# Side-chain replacements in a minibinder against a fungal thioesterase domain-containing protein

The target was a thioesterase domain-containing protein from Sordariomycetes.

Target sequence: MSDPTSTDNPRKTLKEGSPEDKVKAWLQITQDESGSSKQGDWMNTLIPHLRLVSTNPEGPHPSCVFSYTVQPDNCNRLKNLHGGCAATLFDWCTTLPIALVNKPGFWQHLGVSRTLNVTYMRPVPVGTEVLIECSITQIGRKLASLHGSMRRKSDKLLLATAEHGKVNIDADLAKI

Starting minibinder sequence: SEEVEALSPDQKEILAFVLSHPKKGAAEIMDDKMSDKQFGKMAFILNRSPSFFSIVLKEREAQQ

A model of the two together, with the target as the first chain:
Amino acid sequence: MSDPTSTDNPRKTLKEGSPEDKVKAWLQITQDESGSSKQGDWMNTLIPHLRLVSTNPEGPHPSCVFSYTVQPDNCNRLKNLHGGCAATLFDWCTTLPIALVNKPGFWQHLGVSRTLNVTYMRPVPVGTEVLIECSITQIGRKLASLHGSMRRKSDKLLLATAEHGKVNIDADLAKI
Amino acid sequence: SEEVEALSPDQKEILAFVLSHPKKGAAEIMDDKMSDKQFGKMAFILNRSPSFFSIVLKEREAQQ
Repeated sequence: MSDPTSTDNPRKTLKEGSPEDKVKAWLQITQDESGSSKQGDWMNTLIPHLRLVSTNPEGPHPSCVFSYTVQPDNCNRLKNLHGGCAATLFDWCTTLPIALVNKPGFWQHLGVSRTLNVTYMRPVPVGTEVLIECSITQIGRKLASLHGSMRRKSDKLLLATAEHGKVNIDADLAKI
Repeated sequence: SEEVEALSPDQKEILAFVLSHPKKGAAEIMDDKMSDKQFGKMAFILNRSPSFFSIVLKEREAQQ
């Protein structure tokens, strides 16, 4: 099967696609850019390994699940997932559920992070496959609260959690 | 300033691109002028860097 996130016109899909297709398009756009051999950014060594598992656009808490297998380049000296890499995964992954509900005029550009609070409960050794479960806790016109959990895929053991606060910048971008 | 000098190479590239369109709004630049490659970089950088967004706003306001 070809890459299920591939689309001919991802920029159009971001505006007009189904909820799941918009999440896939956001992944495609950032993975296409992060697939280059650019130095000094975890985007090159982290985001290419991120995969969408499922979406649920319904109900009060739209959600996405991603998978990621811990790469050697993303580890600390003890060969566990670096805390900064985990924070980067949470930052991006918990943002993506906004794409399930956004549209022109409502969080079109996914906003910017104001707060990110990560709780690290257990080390995550190199080679571990994790699920990153992400949901919208609350989203209004200006502010969004997002939640993430990182679990070991094999037994669902909770490894880390995150709370992510974002600010919608659509109006600010329109003014400048 | 000093804030602009501290930006990463990718951040500097994106900022320079935005500033090279002084007569167009930032939303139009992002939506209509950026290549897919530039847009992906911008979207990822903006999401991860609230300080970068503040710098873009300051530099754009100075152009006006």

All structures and binding outcomes described here were computed, and none was measured.

## Helix 4 and the segment preceding it

The first mutant carried arginine in place of Phe39 and methionine in place of Lys41, both in binder helix 4. Phe39 had rested against target Arg11, Leu14, Trp26 and Ile29, whereas Lys41 had only grazed target Glu33. The pair was predicted to diminish binding, and the starting design remained the current lead. The mutant could not be placed reliably on the target, possibly because a charge had entered a largely nonpolar patch.

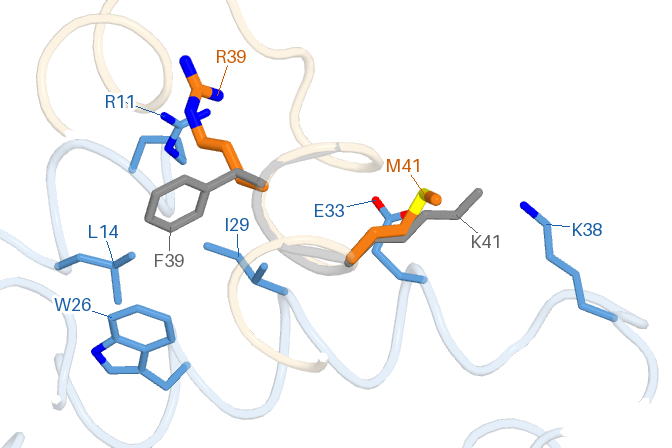
Arginine and methionine in place of Phe39 and Lys41, overlaid on the earlier pose, with old side chains gray, new ones orange and target residues, including Trp26, Ile29 and Glu33, blue. In every panel, a dashed line is a polar contact in that particular model; the text follows the consensus of the predictions, so the two can differ.

Leucine in place of Gly25 was combined with arginine in place of Lys37. The loop glycine had brushed target Ile176, and the lysine had lain against target Glu33. This mutant was a poorer predicted binder, with no dependable pose. The loop may have accommodated leucine badly, but the two effects were not separated.

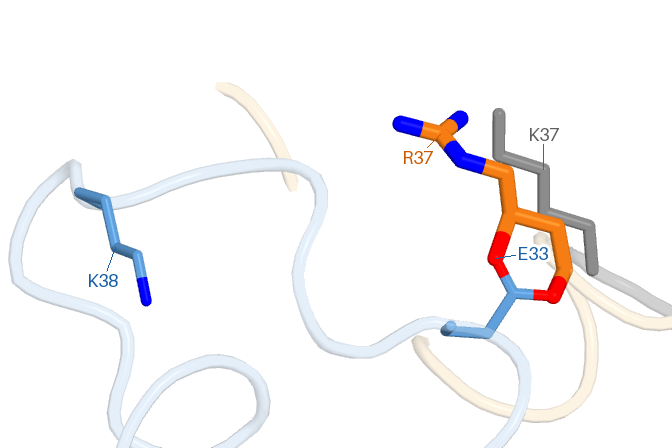
Arginine in place of Lys37, beside target Glu33 and Lys38.

Helix 4 next received asparagine in place of Phe39 and arginine in place of Leu46, residues that had covered the target's Trp26 patch and Ile169, respectively. The mutant was predicted to bind far worse. Its position on the target was unresolved, plausibly because two hydrophobic contacts had been handed to side chains that are costly to remove from water.

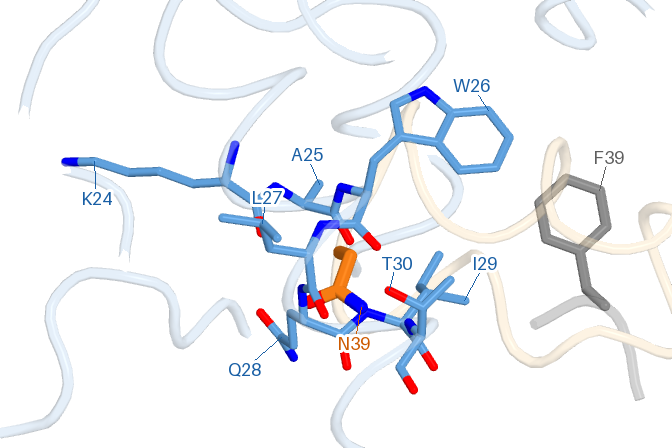
Asparagine in place of Phe39, overlaid on the earlier pose, with target residues Lys24 through Thr30.

Threonine in place of Met30 was tested alone in helix 3. The methionine had contacted target His109 and Leu173, while its backbone hydrogen-bonded to target Arg11. The replacement was expected to hurt binding. No reliable complex emerged, and the short, branched threonine probably lacked the reach of methionine.

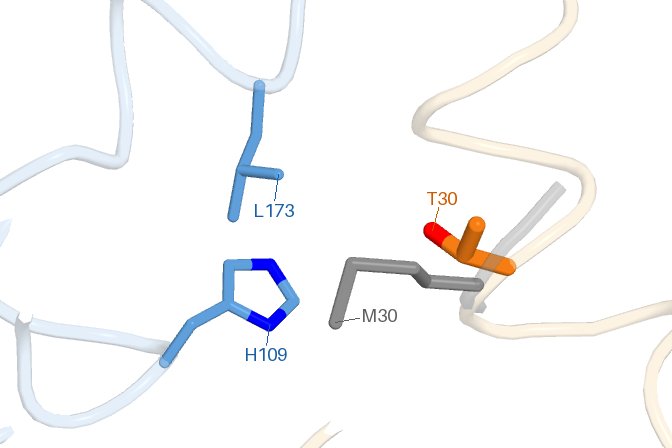
Threonine in place of Met30, near target His109 and Leu173.

Another mutant had phenylalanine in place of Met34 and threonine in place of Lys41. Met34, in a loop, had made a backbone hydrogen bond to target Arg11, and Lys41 had scarcely reached target Glu33. Together the replacements were predicted to be harmful. The binding geometry was uncertain, and the earlier contacts offered little explanation, since neither side chain had been much engaged.

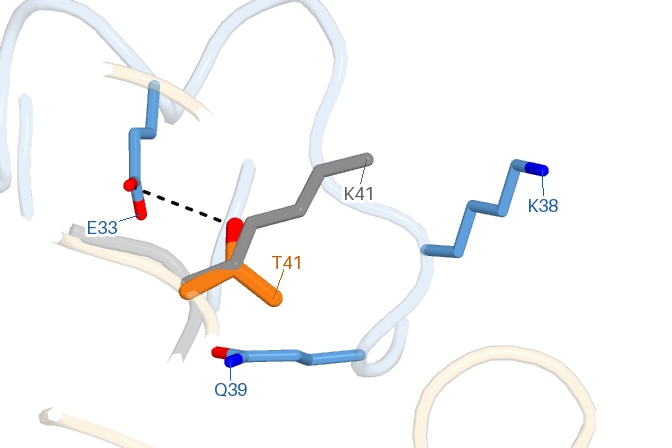
Threonine in place of Lys41, near target Glu33, Lys38 and Gln39.

Methionine in place of Phe44 altered a helix 4 residue that had sat against target Met43, Ile47 and Trp92. It was predicted to boost binding, and this mutant became the current lead. Met44 contacted target Thr30, Met43 and Trp92, while binder Lys41 and Arg48 gained packing against target Glu33 and Met43, respectively. A flexible nonpolar chain may have fitted this surface better than a rigid ring, despite binder Asp10 now lying near the like-charged target Glu33.

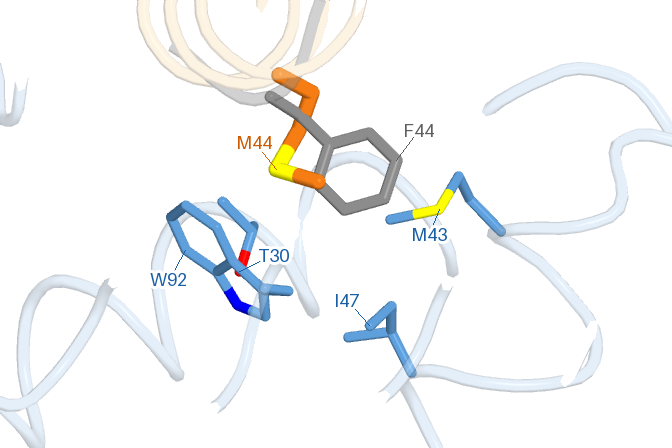
Methionine in place of Phe44, among target Thr30, Met43, Ile47 and Trp92.

With Met44 retained, aspartate was put in place of Phe39, the ring lying on target Arg11, Leu14, Trp26 and Ile29. The result was a far poorer predicted binder that lacked a credible pose. Any attraction to target Arg11 was apparently too little to pay for losing hydrophobic packing and burying a carboxylate.

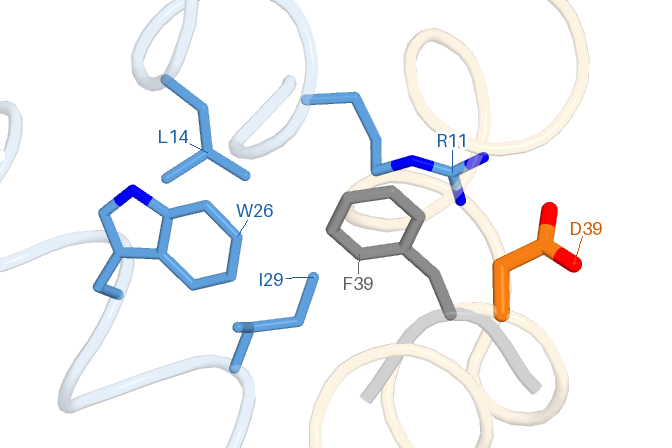
Aspartate in place of Phe39, overlaid on the earlier pose, with target Arg11, Leu14, Trp26 and Ile29.

Glutamate in place of Asp32 accompanied methionine in place of Phe39. Asp32, in helix 3, had no lasting target contact, while Phe39 occupied the patch around target Trp26. The combination was expected to hurt binding and was dropped. No trustworthy arrangement was obtained. Methionine preserved nonpolar character, so shape may also have mattered at position 39, although the glutamate could have contributed.

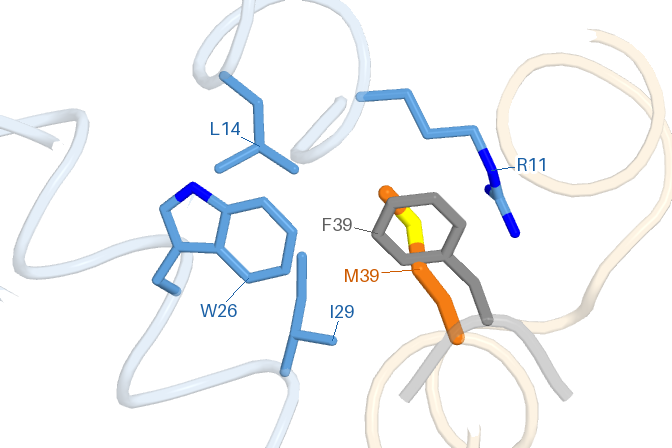
Methionine in place of Phe39, facing target Arg11, Leu14, Trp26 and Ile29.

## The target's C-terminal segment and Trp26 patch

Aspartate in place of Met30 was paired with isoleucine in place of Arg60. Met30 had touched target His109 and Leu173, and Arg60, in helix 5, had leaned on target Ile176 and hydrogen-bonded to its backbone. These replacements were predicted to diminish binding greatly. The complex was poorly defined, perhaps because aspartate brought charge to a packing site while isoleucine offered no side-chain hydrogen bond.

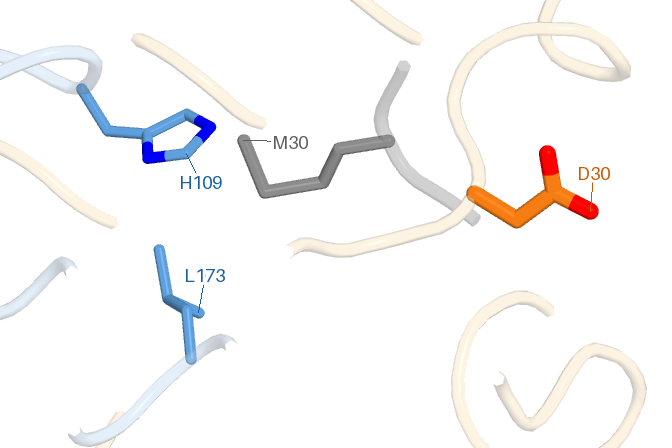
Aspartate in place of Met30, overlaid on the earlier pose, with target His109 and Leu173.

The next mutant contained methionine in place of Gln11 and leucine in place of Phe39. Gln11, in helix 2, had no persistent partner on the target, whereas Phe39 met target Arg11, Leu14, Trp26 and Ile29. It was predicted to bind worse than the current lead. Leu39 kept all those partners except Leu14, Met11 stayed clear of the target, and binder Asn47 lost its packing with target Trp92. These contacts did not reveal which replacement was responsible.

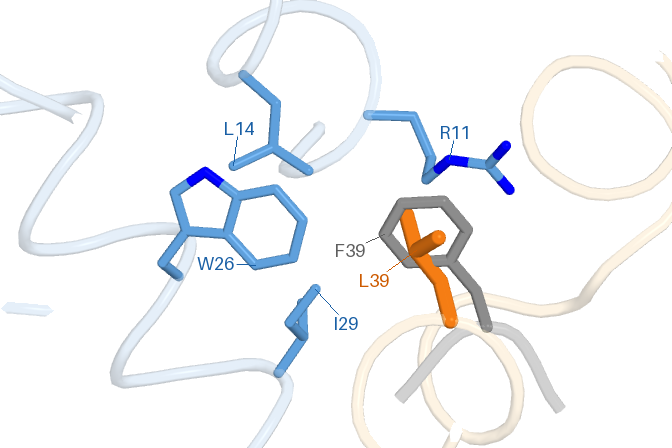
Leucine in place of Phe39, with target Arg11, Leu14, Trp26 and Ile29.

Alanine in place of Val56 shortened a helix 5 side chain that had touched target Ile176. The replacement was predicted to be harmless but offered no advantage, and it was not kept. Ala56 still reached Ile176. Binder Ala27 and Met30 lost their contacts with target Leu173, which may have been offset by gains elsewhere, including a salt bridge from binder Arg48 to target Asp91.

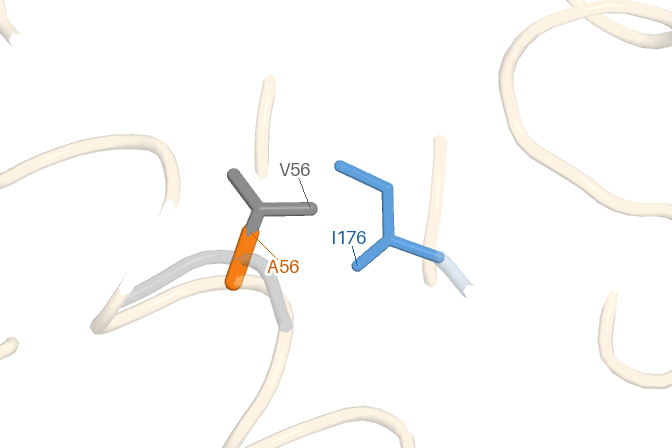
Alanine in place of Val56, next to target Ile176.

Leucine in place of Phe39 was then examined alone, at the site formed by target Arg11, Leu14, Trp26 and Ile29. This mutant was a better predicted binder and became the current lead. Leu39 again kept all but Leu14. Among other shifts, binder Asp36 reached target Ile29, binder Leu46 moved from target Ile169 to Val112, and binder Asn47 gained a hydrogen bond to target Ser113. The compact leucine may have let helix 4 settle more favorably, and the comparison implicated Met11 in the earlier paired result.

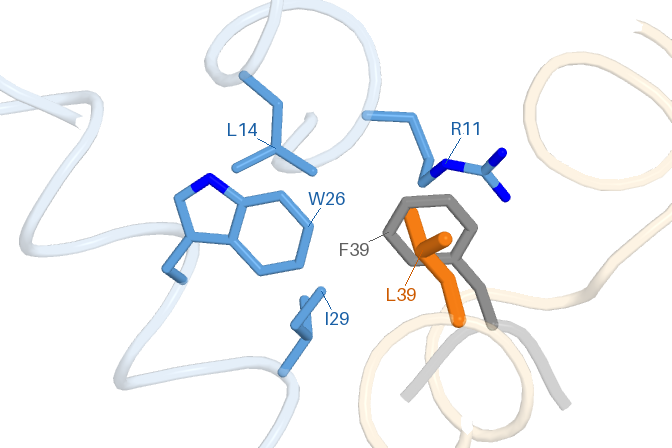
Leucine in place of Phe39 as a single replacement, with target Arg11, Leu14, Trp26 and Ile29.

Tryptophan in place of Val56 and phenylalanine in place of Leu57 were introduced together in helix 5. In the current lead, Val56 only skimmed target Ile176, while Leu57 rested against it. The pair was predicted to be very harmful to binding. No convincing pose was found, suggesting that adjacent aromatic rings crowded the target's C terminus or disturbed the binder's own packing.

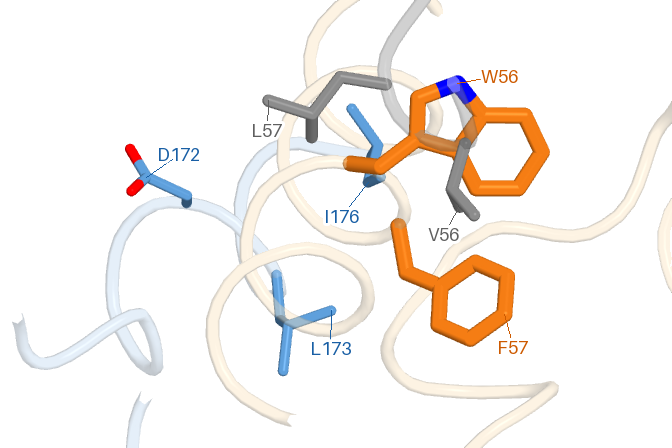
Tryptophan and phenylalanine in place of Val56 and Leu57, overlaid on the earlier pose, with target Asp172, Leu173 and Ile176.

## The end of helix 4 and the approach to helix 3

Alanine in place of Asp32 was tested with arginine in place of Asn47. Asp32 had made marginal contact with target Arg11, whereas Asn47 had nestled against target Asp91 and hydrogen-bonded to target Thr95, Ser113 and Lys166. The mutant was predicted to bind much worse and could not be positioned with confidence. Arginine was the likelier cause, being presumably too long for this polar network and alike in charge to target Lys166, but it was not tested alone.

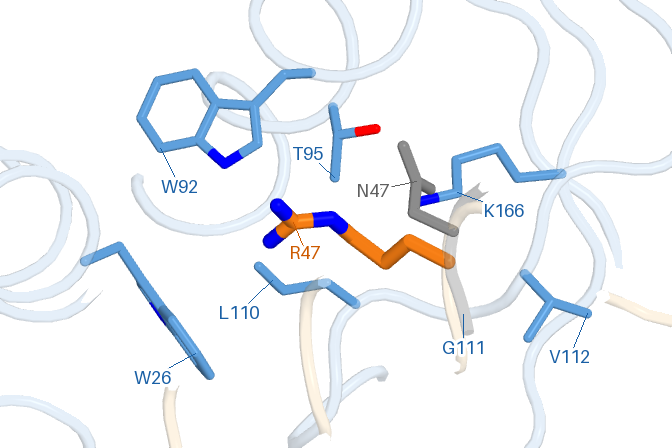
Arginine in place of Asn47, among target residues including Trp92, Thr95 and Lys166.

Threonine in place of Gly25 and valine in place of Ala26 changed the entry to helix 3. Gly25 had hardly touched target Ile176, while Ala26 had packed against it and shared a backbone hydrogen bond with it. The pair was expected to help binding and was carried into the current lead. Thr25 contacted target Ala174 and Ile176, Val26 added packing and a backbone hydrogen bond with target Leu173, and binder Ala27 reached target Ala174. The branched side chains may jointly have filled space and steadied the backbone pairing.

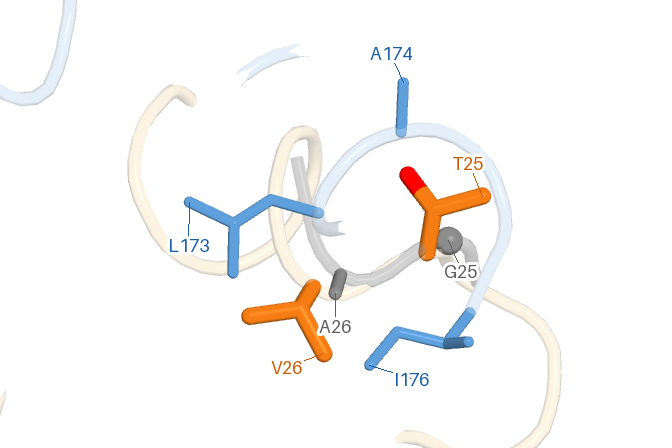
Threonine and valine in place of Gly25 and Ala26, against target Leu173, Ala174 and Ile176.

Alanine in place of Asp31 came with isoleucine in place of Ala43. Asp31 had formed a salt bridge with target Lys15 and a hydrogen bond with target Gln108, and Ala43 had touched target Trp26. This mutant was predicted to bind about as well as the current lead, which was retained. Ile43 additionally reached target Trp92 and His109, while Ala31 made only a backbone hydrogen bond to target Arg11. Added nonpolar packing may have balanced the lost polar contacts.

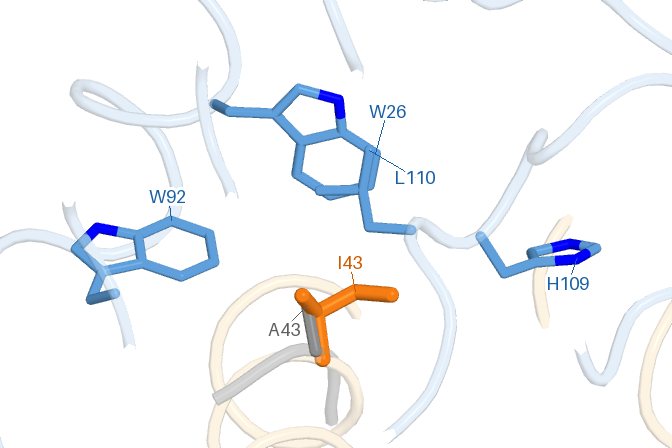
Isoleucine in place of Ala43, near target Trp26, Trp92, His109 and Leu110.

Asparagine was put in place of both Thr25 and Arg48. Thr25 had lain against target Ala174 and Ile176, and Arg48 had contacted target Met43 and hydrogen-bonded to target Thr88. The replacements were expected neither to help nor to hurt, and were not adopted. Asn25 gave up Ile176 but hydrogen-bonded to the backbone of Ala174, while Asn48 merely grazed target Asp91. Either the changes offset each other or neither original side chain was essential.

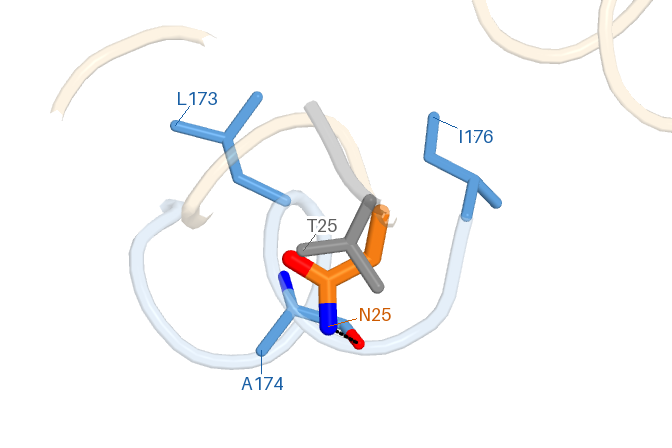
Asparagine in place of Thr25, beside target Leu173, Ala174 and Ile176.

Valine in place of Ala43 was combined with lysine in place of Leu57, at positions that had touched target Trp26 and Ile176, respectively. The pair was predicted to boost binding, and both were kept. Val43 contacted target Trp92 as well as Trp26, and Lys57 still lay against Ile176, although binder Thr25 lost that contact and binder Asp31 lost its salt bridge. Valine probably filled space between the tryptophans, while lysine could pack through its hydrocarbon stem and leave its charge in water. Neither could be credited alone.

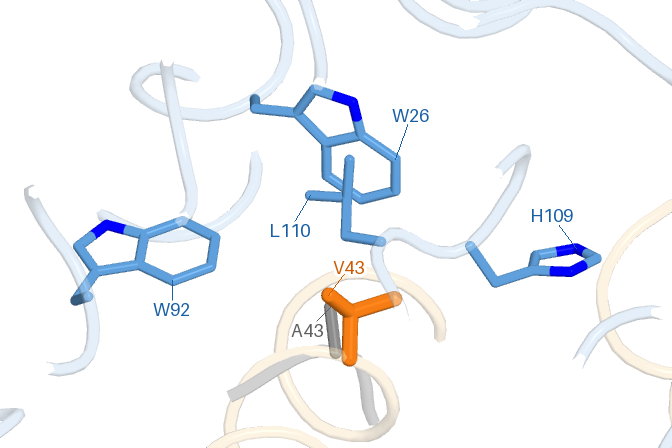
Valine in place of Ala43, near target Trp26, Trp92, His109 and Leu110.

## The interface as a whole

This last mutant was the best overall and a far better predicted binder than the starting design. It had acquired Thr25, Val26, Leu39, Val43, Met44 and Lys57.

Final minibinder sequence: SEEVEALSPDQKEILAFVLSHPKKTVAEIMDDKMSDKQLGKMVMILNRSPSFFSIVKKEREAQQ

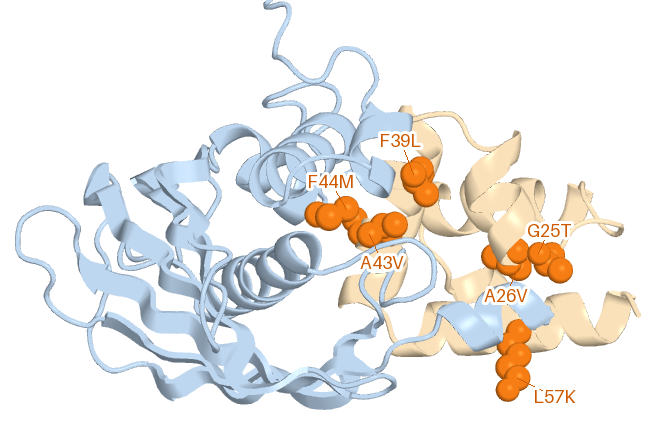
The whole final complex, with the target pale blue, the binder pale orange and side chains that differ from the start as orange spheres.

The predictions favored moderately sized nonpolar side chains along binder helix 4: leucine at 39 against target Trp26 and Ile29, methionine at 44 against target Met43 and Trp92, and, as part of a pair, valine at 43. They also favored keeping binder Asn47, which hydrogen-bonded to target Asp91, Thr95, Ser113 and Lys166, and the long binder Met30 beside target His109. At the target's C terminus, the preferred arrangement combined small branched residues at binder positions 25 and 26, backbone hydrogen bonds from helix 3, and packing from binder Phe53, Lys57 and Arg60.

The clearest choices to avoid, according to the predictions, were a charged or polar residue at binder position 39 and a short polar one at 30. Evidence from paired replacements also argued against arginine at 46 or 47 and bulky aromatic rings at 56 and 57.